# Designing a minibinder for an MmpS family protein

The target was an MmpS family transport accessory protein from Micromonospora, possibly a single domain of it.

Target sequence: MTVVYEVTGSGEADIAYFDAESDLIHVDSAKLPWRTTIRTNGASRVRLEADWVDMEYDGLLECTVTISGTGTPVVLKERSYGSIWCAPE

Starting binder sequence: LIEKINEAYRAYLEYKKTGDPRELLRRLREAEEAFRAAGLKEIADLIYRAYRVFEEIESERDASQRFFSYMHAAYKAAKEVEAQ

Here is the predicted structure of the unmutated complex.
């Protein structure tokens, strides 16, 4: 199973995501756009969070999580001002 | 005064990493009190509403979005006051 985590926007954001071992990984002050790819056995947790690092940022953040390799690909996409979550329901 | 909003927001980001809200709650109270003491009641009320998010909203996702909305409104209002 492959999970692609993406965060887009203009600026820098603190990012958190689950890795292949279901550990919550933090990336501080990531320059956007940001992307990472996780290869997992399908049992790992899937969640992507992003928050603007500074109150001066007021544009849209967008997260995208693409899950593939277990049938029909699943794409989760959200947009929000300042704090976003992309996770399976 | 606006730096107190920034300090509270940084404490919020740290809270999201550690799960410990103690510094965040302290900074929010300090910011609200400072704005209220300065006579900026509407800004202090926005900071108070941000503080209340942790008591009133159970969804972690909704709480984060509502917290940012209140804090950003307070920040924008404080910037307008500073620019005068």

None of these binders was made or assayed, and all structures and effects on binding are predictions.

## Round 1: Phe68Ala, Ser69Gly and His72Phe

These swaps in the binder's helix 4 were together favored by the calculation, and the variant became the working design. Phe68 had lain against the target's Trp52, Met55, Tyr81 and Gly82, whereas Ala68 reached only Gly82 and Ser83. Phe72 took over the patch that Phe68 had covered, keeping His72's contact with Met55 and giving up the one with Asp58. Position 69 had no lasting target contact in either form.

In helix 1, the binder's Ile5 gained packing on Met55 and Tyr12 a hydrogen bond to Asp51, while Tyr9, Lys16 and Met71 each lost some packing. The largely nonpolar patch may be better covered from position 72, but the swaps shared the credit.

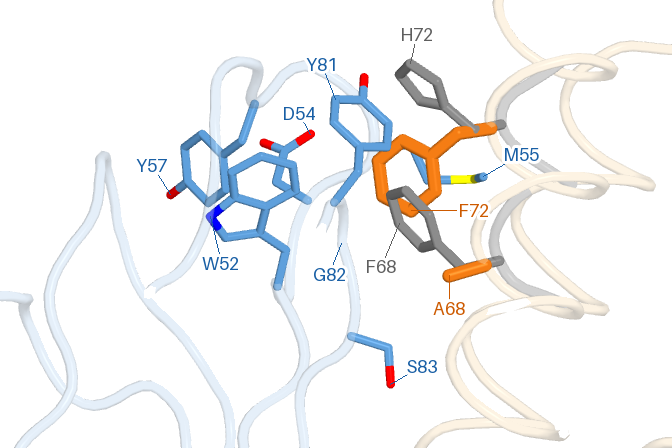
His72Phe and Phe68Ala near the target's Trp52, Met55, Tyr81 and Gly82, with old side chains gray, new ones orange and target residues blue. These views use one predicted model apiece and draw its polar contacts as dashes; the text goes by what most predictions agree on, which may be fewer bonds.

## Round 2: Lys16Val

Lys16Val left the ranking essentially unchanged and was not kept. In helix 1, the lysine had formed salt bridges with Glu49 and Asp51 on a target strand, which the short valine only grazed. The bridges may have contributed little overall, as often happens when charges are exposed to water.

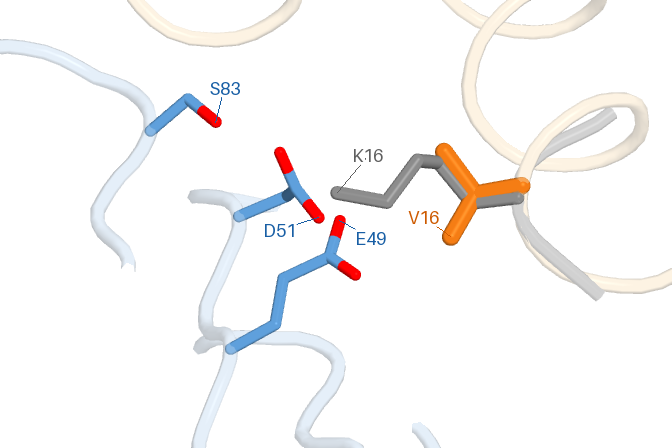
Lys16Val beside the target's Glu49, Asp51 and Ser83.

## Round 3: Lys16Arg

The calculation had no real preference for Lys16Arg, so lysine stayed. Arginine preserved both salt bridges, packed against Asp51 and added a hydrogen bond to the target's Ser83. Meanwhile the binder's Glu60 lost its salt bridge to the target's Arg47. The extra contacts brought no net advantage.

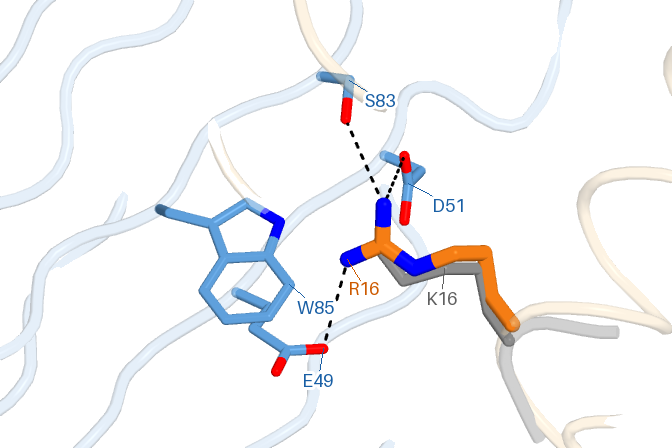
Lys16Arg with the target's Glu49, Asp51, Ser83 and Trp85.

## Round 4: Leu13Thr, Lys16Arg and Lys17Arg

This set of helix 1 swaps ranked far worse and was dropped. Leu13 had rested on the target's Asp51 and Val53, but the smaller, polar threonine merely brushed Asp14 and Trp52. Arg17 failed to maintain the lysine's salt bridges to Asp14 and Asp28 or its packing on His26. The binder also lost Tyr12's packing on Asp51 and Glu60's bridge to Arg47. Since Arg16 kept its bridges and had been neutral alone, positions 13 and 17 were the likelier causes.

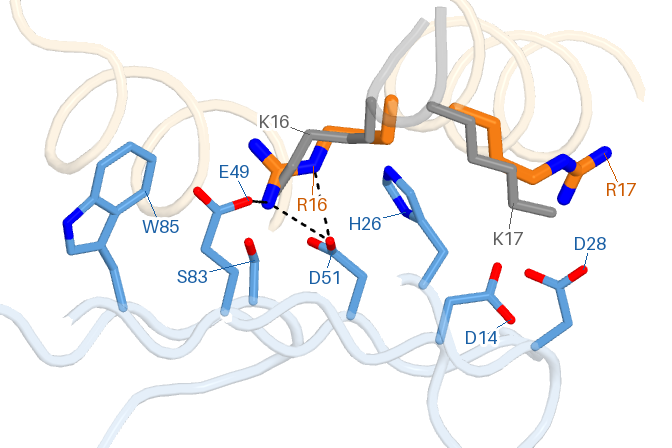
Lys16Arg and Lys17Arg facing the target's Asp14, His26, Asp28, Glu49 and Asp51.

## Round 5: Asn6Arg

Asn6Arg was predicted to stabilize the complex and entered the working design. Both side chains, early in helix 1, only skimmed the target's Met55, so direct contacts did not explain the gain. A positive charge near this acidic target loop may have helped at longer range.

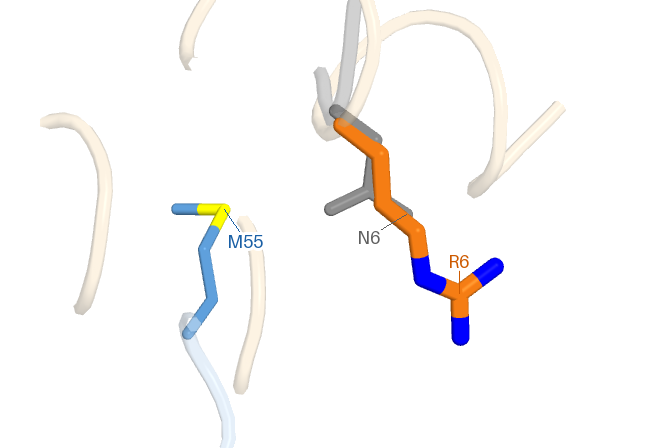
Asn6Arg near the target's Met55.

## Round 6: Leu13Val

The calculation strongly disfavored Leu13Val, and leucine was retained. Like threonine, valine lost the packing on the target's Asp51 and Val53 and hardly reached Asp14 and Trp52. The binder's Tyr12 again lost its packing on Asp51. Valine is nonpolar but shorter and branched close to the backbone, which suggested that leucine's reach and shape mattered.

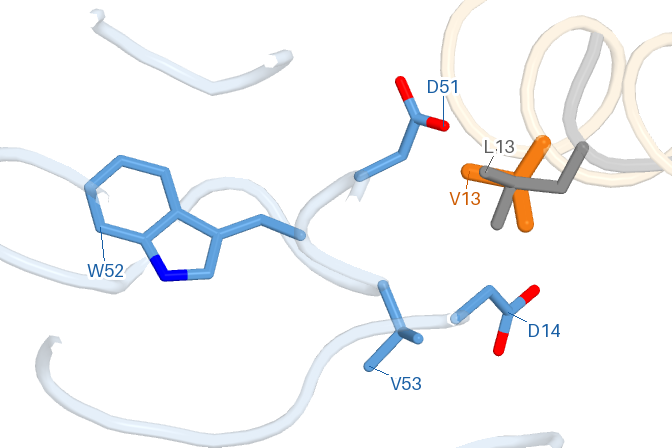
Leu13Val among the target's Asp14, Asp51, Trp52 and Val53.

## Round 7: Phe72His

Phe72His ranked worse and was set aside. Histidine still lay against the target's Trp52, Met55 and Tyr81, but no longer Gly82. The binder also lost Leu13's packing on Asp51 and Arg61's hydrogen bond to the Ala87 backbone. The smaller, more polar ring probably suited the patch less well, supporting a role for Phe72 in the first round's gain.

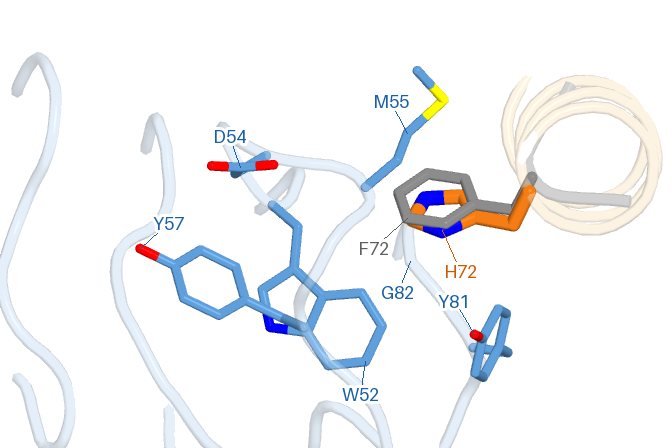
Phe72His against the target's Trp52, Met55, Tyr81 and Gly82.

## Round 8: Lys16Arg, Glu60Ile and Lys76Ala

Together these swaps were predicted to destabilize the complex, and none was adopted. Arg16 kept the usual salt bridges. In helix 4, Ile60 still packed on the target's Trp85 but could not pair with Arg47, while Ala76 gave up the lysine's salt bridge to Asp58 and hydrogen bond to Tyr81. The binder's Arg61 moved its backbone hydrogen bond from Ala87 to Trp85. The lost charge pairs plausibly accounted for the decline, though their shares could not be separated.

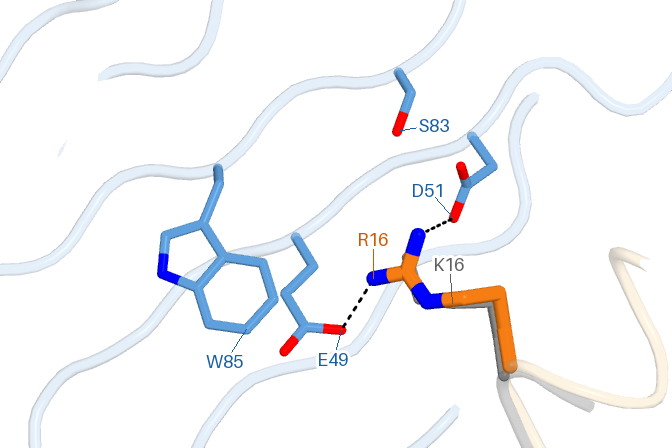
Lys16Arg near the target's Glu49, Asp51, Ser83 and Trp85.

## Round 9: Tyr9His

With Tyr9His the design ranked much worse, so tyrosine stayed in helix 1. Histidine preserved the hydrogen bond to the target's Trp52 backbone and the contact with Met55, but packed on Val53 in place of Trp52. The binder's Leu13, Phe72 and Tyr75 lost packing on Asp51, Met55 and Glu56, respectively, although Arg61 gained a hydrogen bond to the Trp85 backbone. Tyrosine's shape may have helped seat both helices.

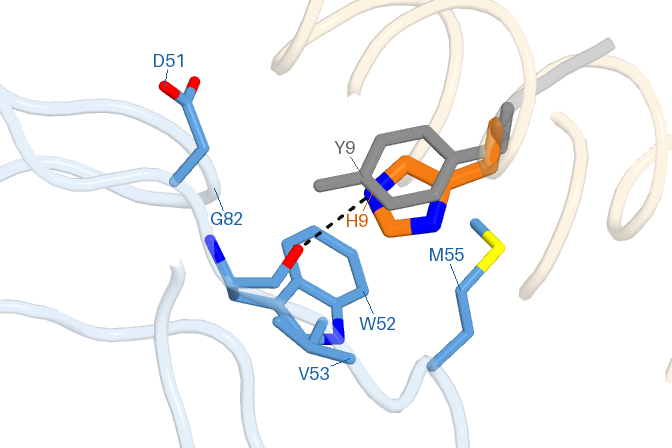
Tyr9His beside the target's Trp52, Val53 and Met55.

## Round 10: Leu13His

Leu13His was heavily disfavored by the calculation and was discarded. Histidine formed hydrogen bonds to the target's Asp14 and the Trp52 backbone and packed on Asp14 and Asp51, but left Val53. The binder also lost Lys17's bridge to Asp14, Gln65's packing on Ser80 and Lys76's hydrogen bond to Tyr81. Every replacement for Leu13 had forfeited Val53, suggesting that new polar bonds could not substitute for this nonpolar contact.

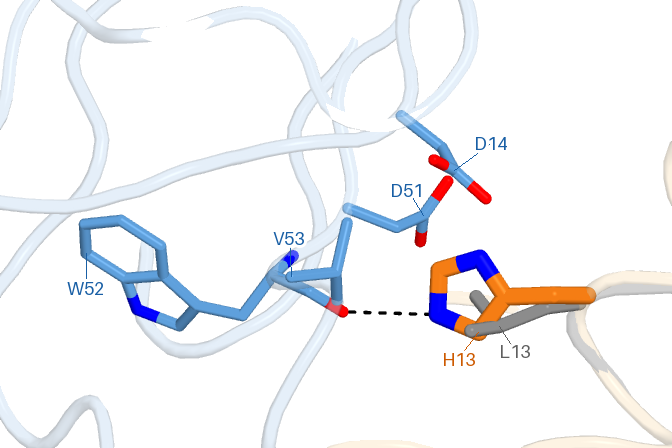
Leu13His among the target's Asp14, Asp51, Trp52 and Val53.

## Round 11: Ala68Val

Ala68Val ranked better and was carried into the working design. Alanine had by then been touching only the target's Gly82, and valine extended the packing to Ser83. A modestly larger side chain probably filled the space over these small residues more snugly. The gain came despite the loss of Gln65's packing on Ser80 and of hydrogen bonds from the binder's Tyr12 to Ser83 and Arg61 to Ala87.

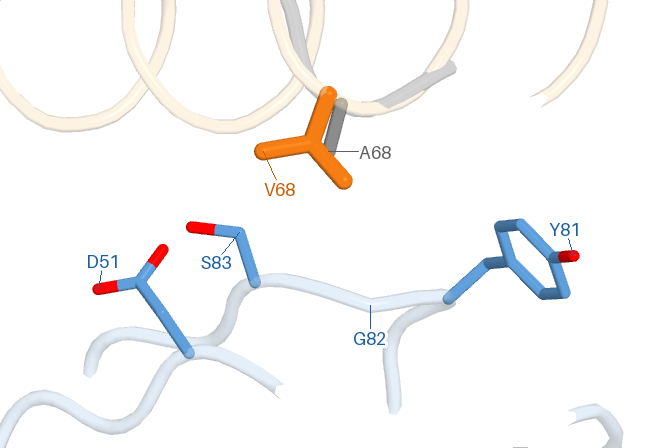
Ala68Val over the target's Tyr81, Gly82 and Ser83.

## Round 12: Glu60Gln

Glu60Gln made no appreciable difference to the ranking, and glutamate remained. Both residues packed on the target's Trp85, and in this working design Glu60 had no steady bridge to Arg47 to lose. Its charge appeared dispensable here.

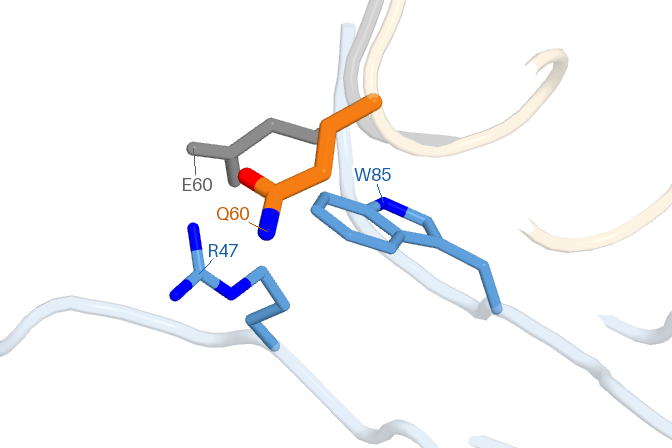
Glu60Gln next to the target's Arg47 and Trp85.

## Round 13: Tyr9Trp

The calculation disfavored Tyr9Trp, which was not kept. Tryptophan reproduced tyrosine's hydrogen bond to the target's Trp52 backbone and its packing on Met55. However, the binder's Tyr12 lost its hold on Asp51 and Lys76 its bridge to Asp58. New contacts, from Arg6 to Glu56, Arg61 to Trp85 and Phe72 to Gly82, did not compensate. As with histidine, a differently sized ring seemed to disturb the surrounding fit.

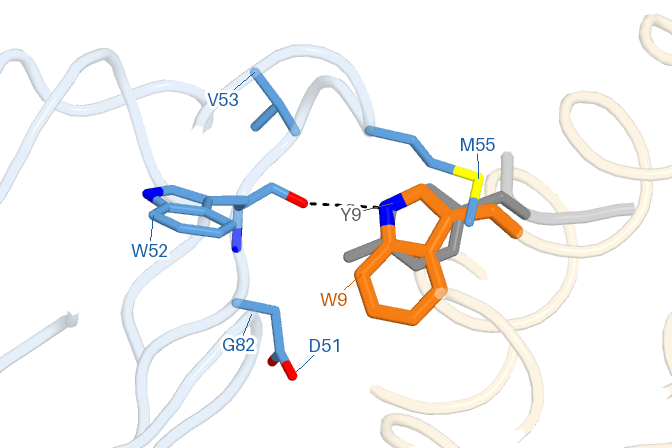
Tyr9Trp with the target's Asp51, Trp52 and Met55.

## Round 14: Phe72Leu

Phe72Leu was predicted to destabilize the complex severely and was rejected. Leucine reached the target's Trp52 and Met55 but missed Tyr81. The binder's Lys76, a helical turn away, lost its links to both Asp58 and Tyr81, while Lys17 gained packing on Asp28. Nonpolar character alone was apparently insufficient without the broad face of a ring.

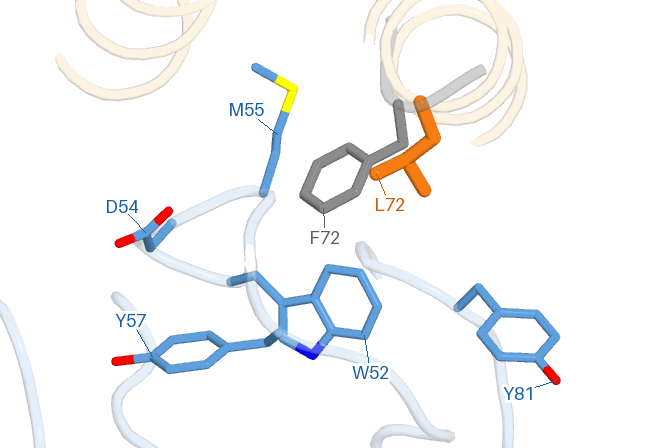
Phe72Leu near the target's Trp52, Met55 and Tyr81.

## Round 15: Arg6Asn, Lys41Glu and Val68Phe

This combination ranked far below the working design and went no further. Asn6 lost arginine's glancing contact with the target's Met55 and Glu56, and position 41, in helix 3, had no persistent target contact either way. Phe68 added Tyr81 to valine's contacts, but the binder's Ile5 came off Met55 and Tyr12 off Asp51. A second large ring beside Phe72 may have displaced helix 1, though the other swaps also made the binder more negative against an acidic target.

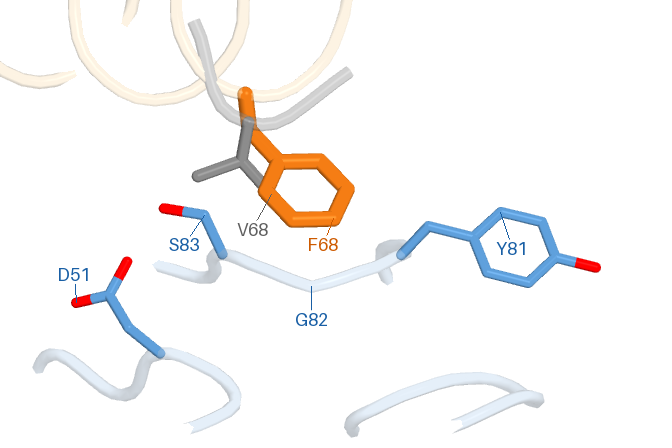
Val68Phe by the target's Asp51, Tyr81, Gly82 and Ser83.

## Round 16: Arg6Lys

Arg6Lys ranked about level with the working design, which kept arginine. Lysine grazed the target's Met55, while arginine had also brushed Glu56. The tie was consistent with a general benefit from positive charge at this position.

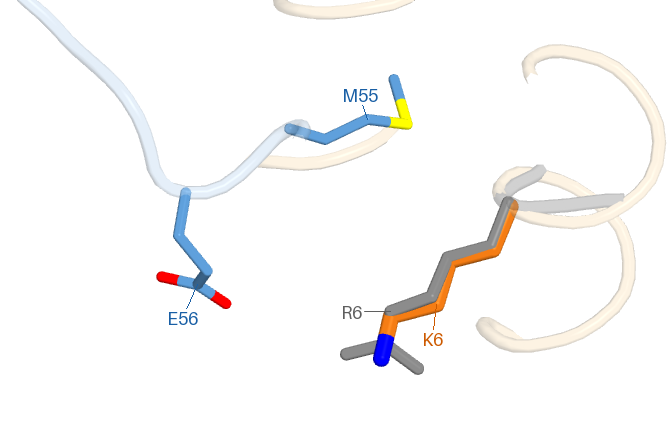
Arg6Lys near the target's Met55 and Glu56.

## Round 17: Phe72Ile

Phe72Ile was disfavored by the calculation, so phenylalanine stayed. Isoleucine contacted the same target residues, Trp52, Met55 and Tyr81, but the binder's Lys76 lost its bridge to Asp58. Keeping Tyr81 may explain why the penalty was milder than leucine's, even though a branched chain probably covered the patch less fully than the ring.

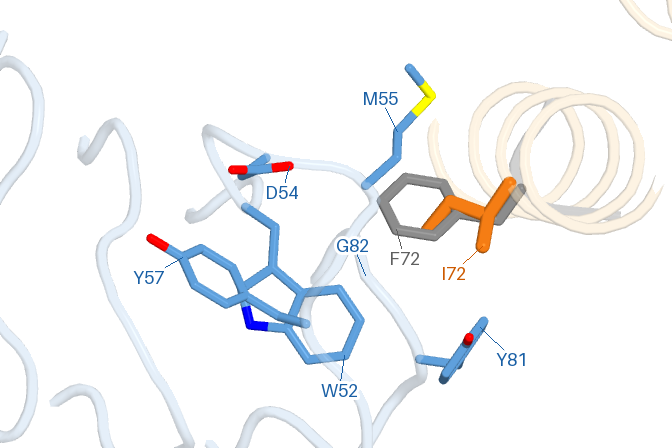
Phe72Ile against the target's Trp52, Met55 and Tyr81.

## Round 18: Lys16Leu, Arg61Trp and Met71Trp

The design carrying these swaps ranked far worse and was abandoned. Previously, Lys16 had bridged to the target's Glu49 and Asp51, and in helix 4 Arg61 had packed on Trp85 and Met71 had skimmed Met55. The variant could not be placed reliably on the target, so its contacts were unknown. Valine's earlier tolerance at position 16 cast some suspicion on the bulky tryptophans.

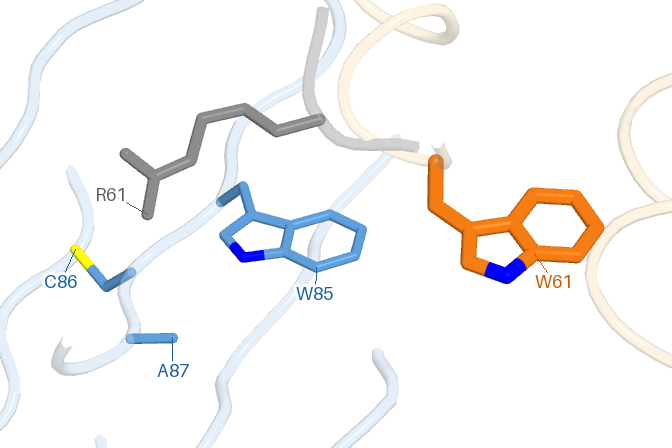
Arg61Trp near the target's Trp85, Cys86 and Ala87, with the variant overlaid on the earlier design's pose.

## Round 19: Glu60Ile, Val68Phe and Phe72His

These helix 4 swaps were predicted to destabilize the complex greatly and were not adopted. Ile60 stayed on the target's Trp85, and Phe68 spread onto Trp52 and Tyr81 while leaving Ser83. His72 lost Trp52 but formed hydrogen bonds to Tyr81 and the Met55 backbone. The binder's Lys76 lost both Asp58 and Tyr81. No swap was isolated, but restoring the starting pair at 68 and 72 probably undid much of the improved packing.

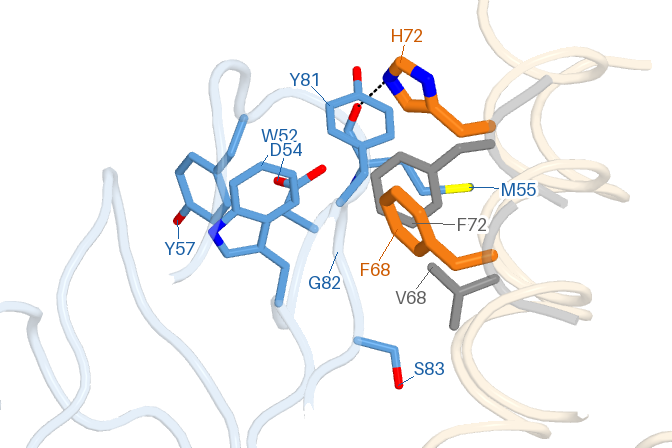
Phe72His and Val68Phe around the target's Trp52, Met55, Tyr81, Gly82 and Ser83.

## The final design

The best design came from round 11 and carried Asn6Arg, Phe68Val, Ser69Gly and His72Phe relative to the start. It ranked far better than the starting binder, and its interface was predicted with confidence.

Final binder sequence: LIEKIREAYRAYLEYKKTGDPRELLRRLREAEEAFRAAGLKEIADLIYRAYRVFEEIESERDASQRFVGYMFAAYKAAKEVEAQ

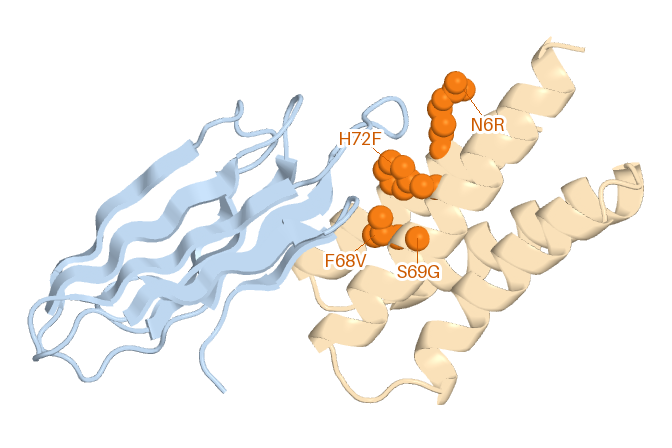
The final complex, with the target pale blue, the binder pale orange and side chains that differ from the start as orange spheres.

## What this target wants from a binder

The predictions favored a closely fitted nonpolar center presented by helices 1 and 4. Its main binder residues were Phe72 on the target's Trp52, Met55 and Tyr81, a compact Val68 over Gly82 and Ser83, Leu13 reaching Val53, and Tyr9 packing on Met55 while hydrogen bonding to the Trp52 backbone. The binder's Ile5, Tyr12 and Tyr75 added contacts but were never varied.

Around that center, the predictions leaned toward positive side chains facing the target's acidic residues. Arginine or lysine served at binder position 6. Lys17 paired with Asp14 and Asp28, Lys76 with Asp58, and Lys79 with Glu56, though none was changed alone. Position 16 tolerated valine or arginine, and position 60, which lay on Trp85 along with Arg61, tolerated glutamine.

The calculation argued against shortening Leu13 or making it polar, resizing the ring at 9, and replacing Phe72 with histidine or an aliphatic residue. Phenylalanine at 68 and tryptophans at 61 and 71 were also suspect, although only from combined swaps. Extra hydrogen bonds did not make up for a poorer predicted fit at the center.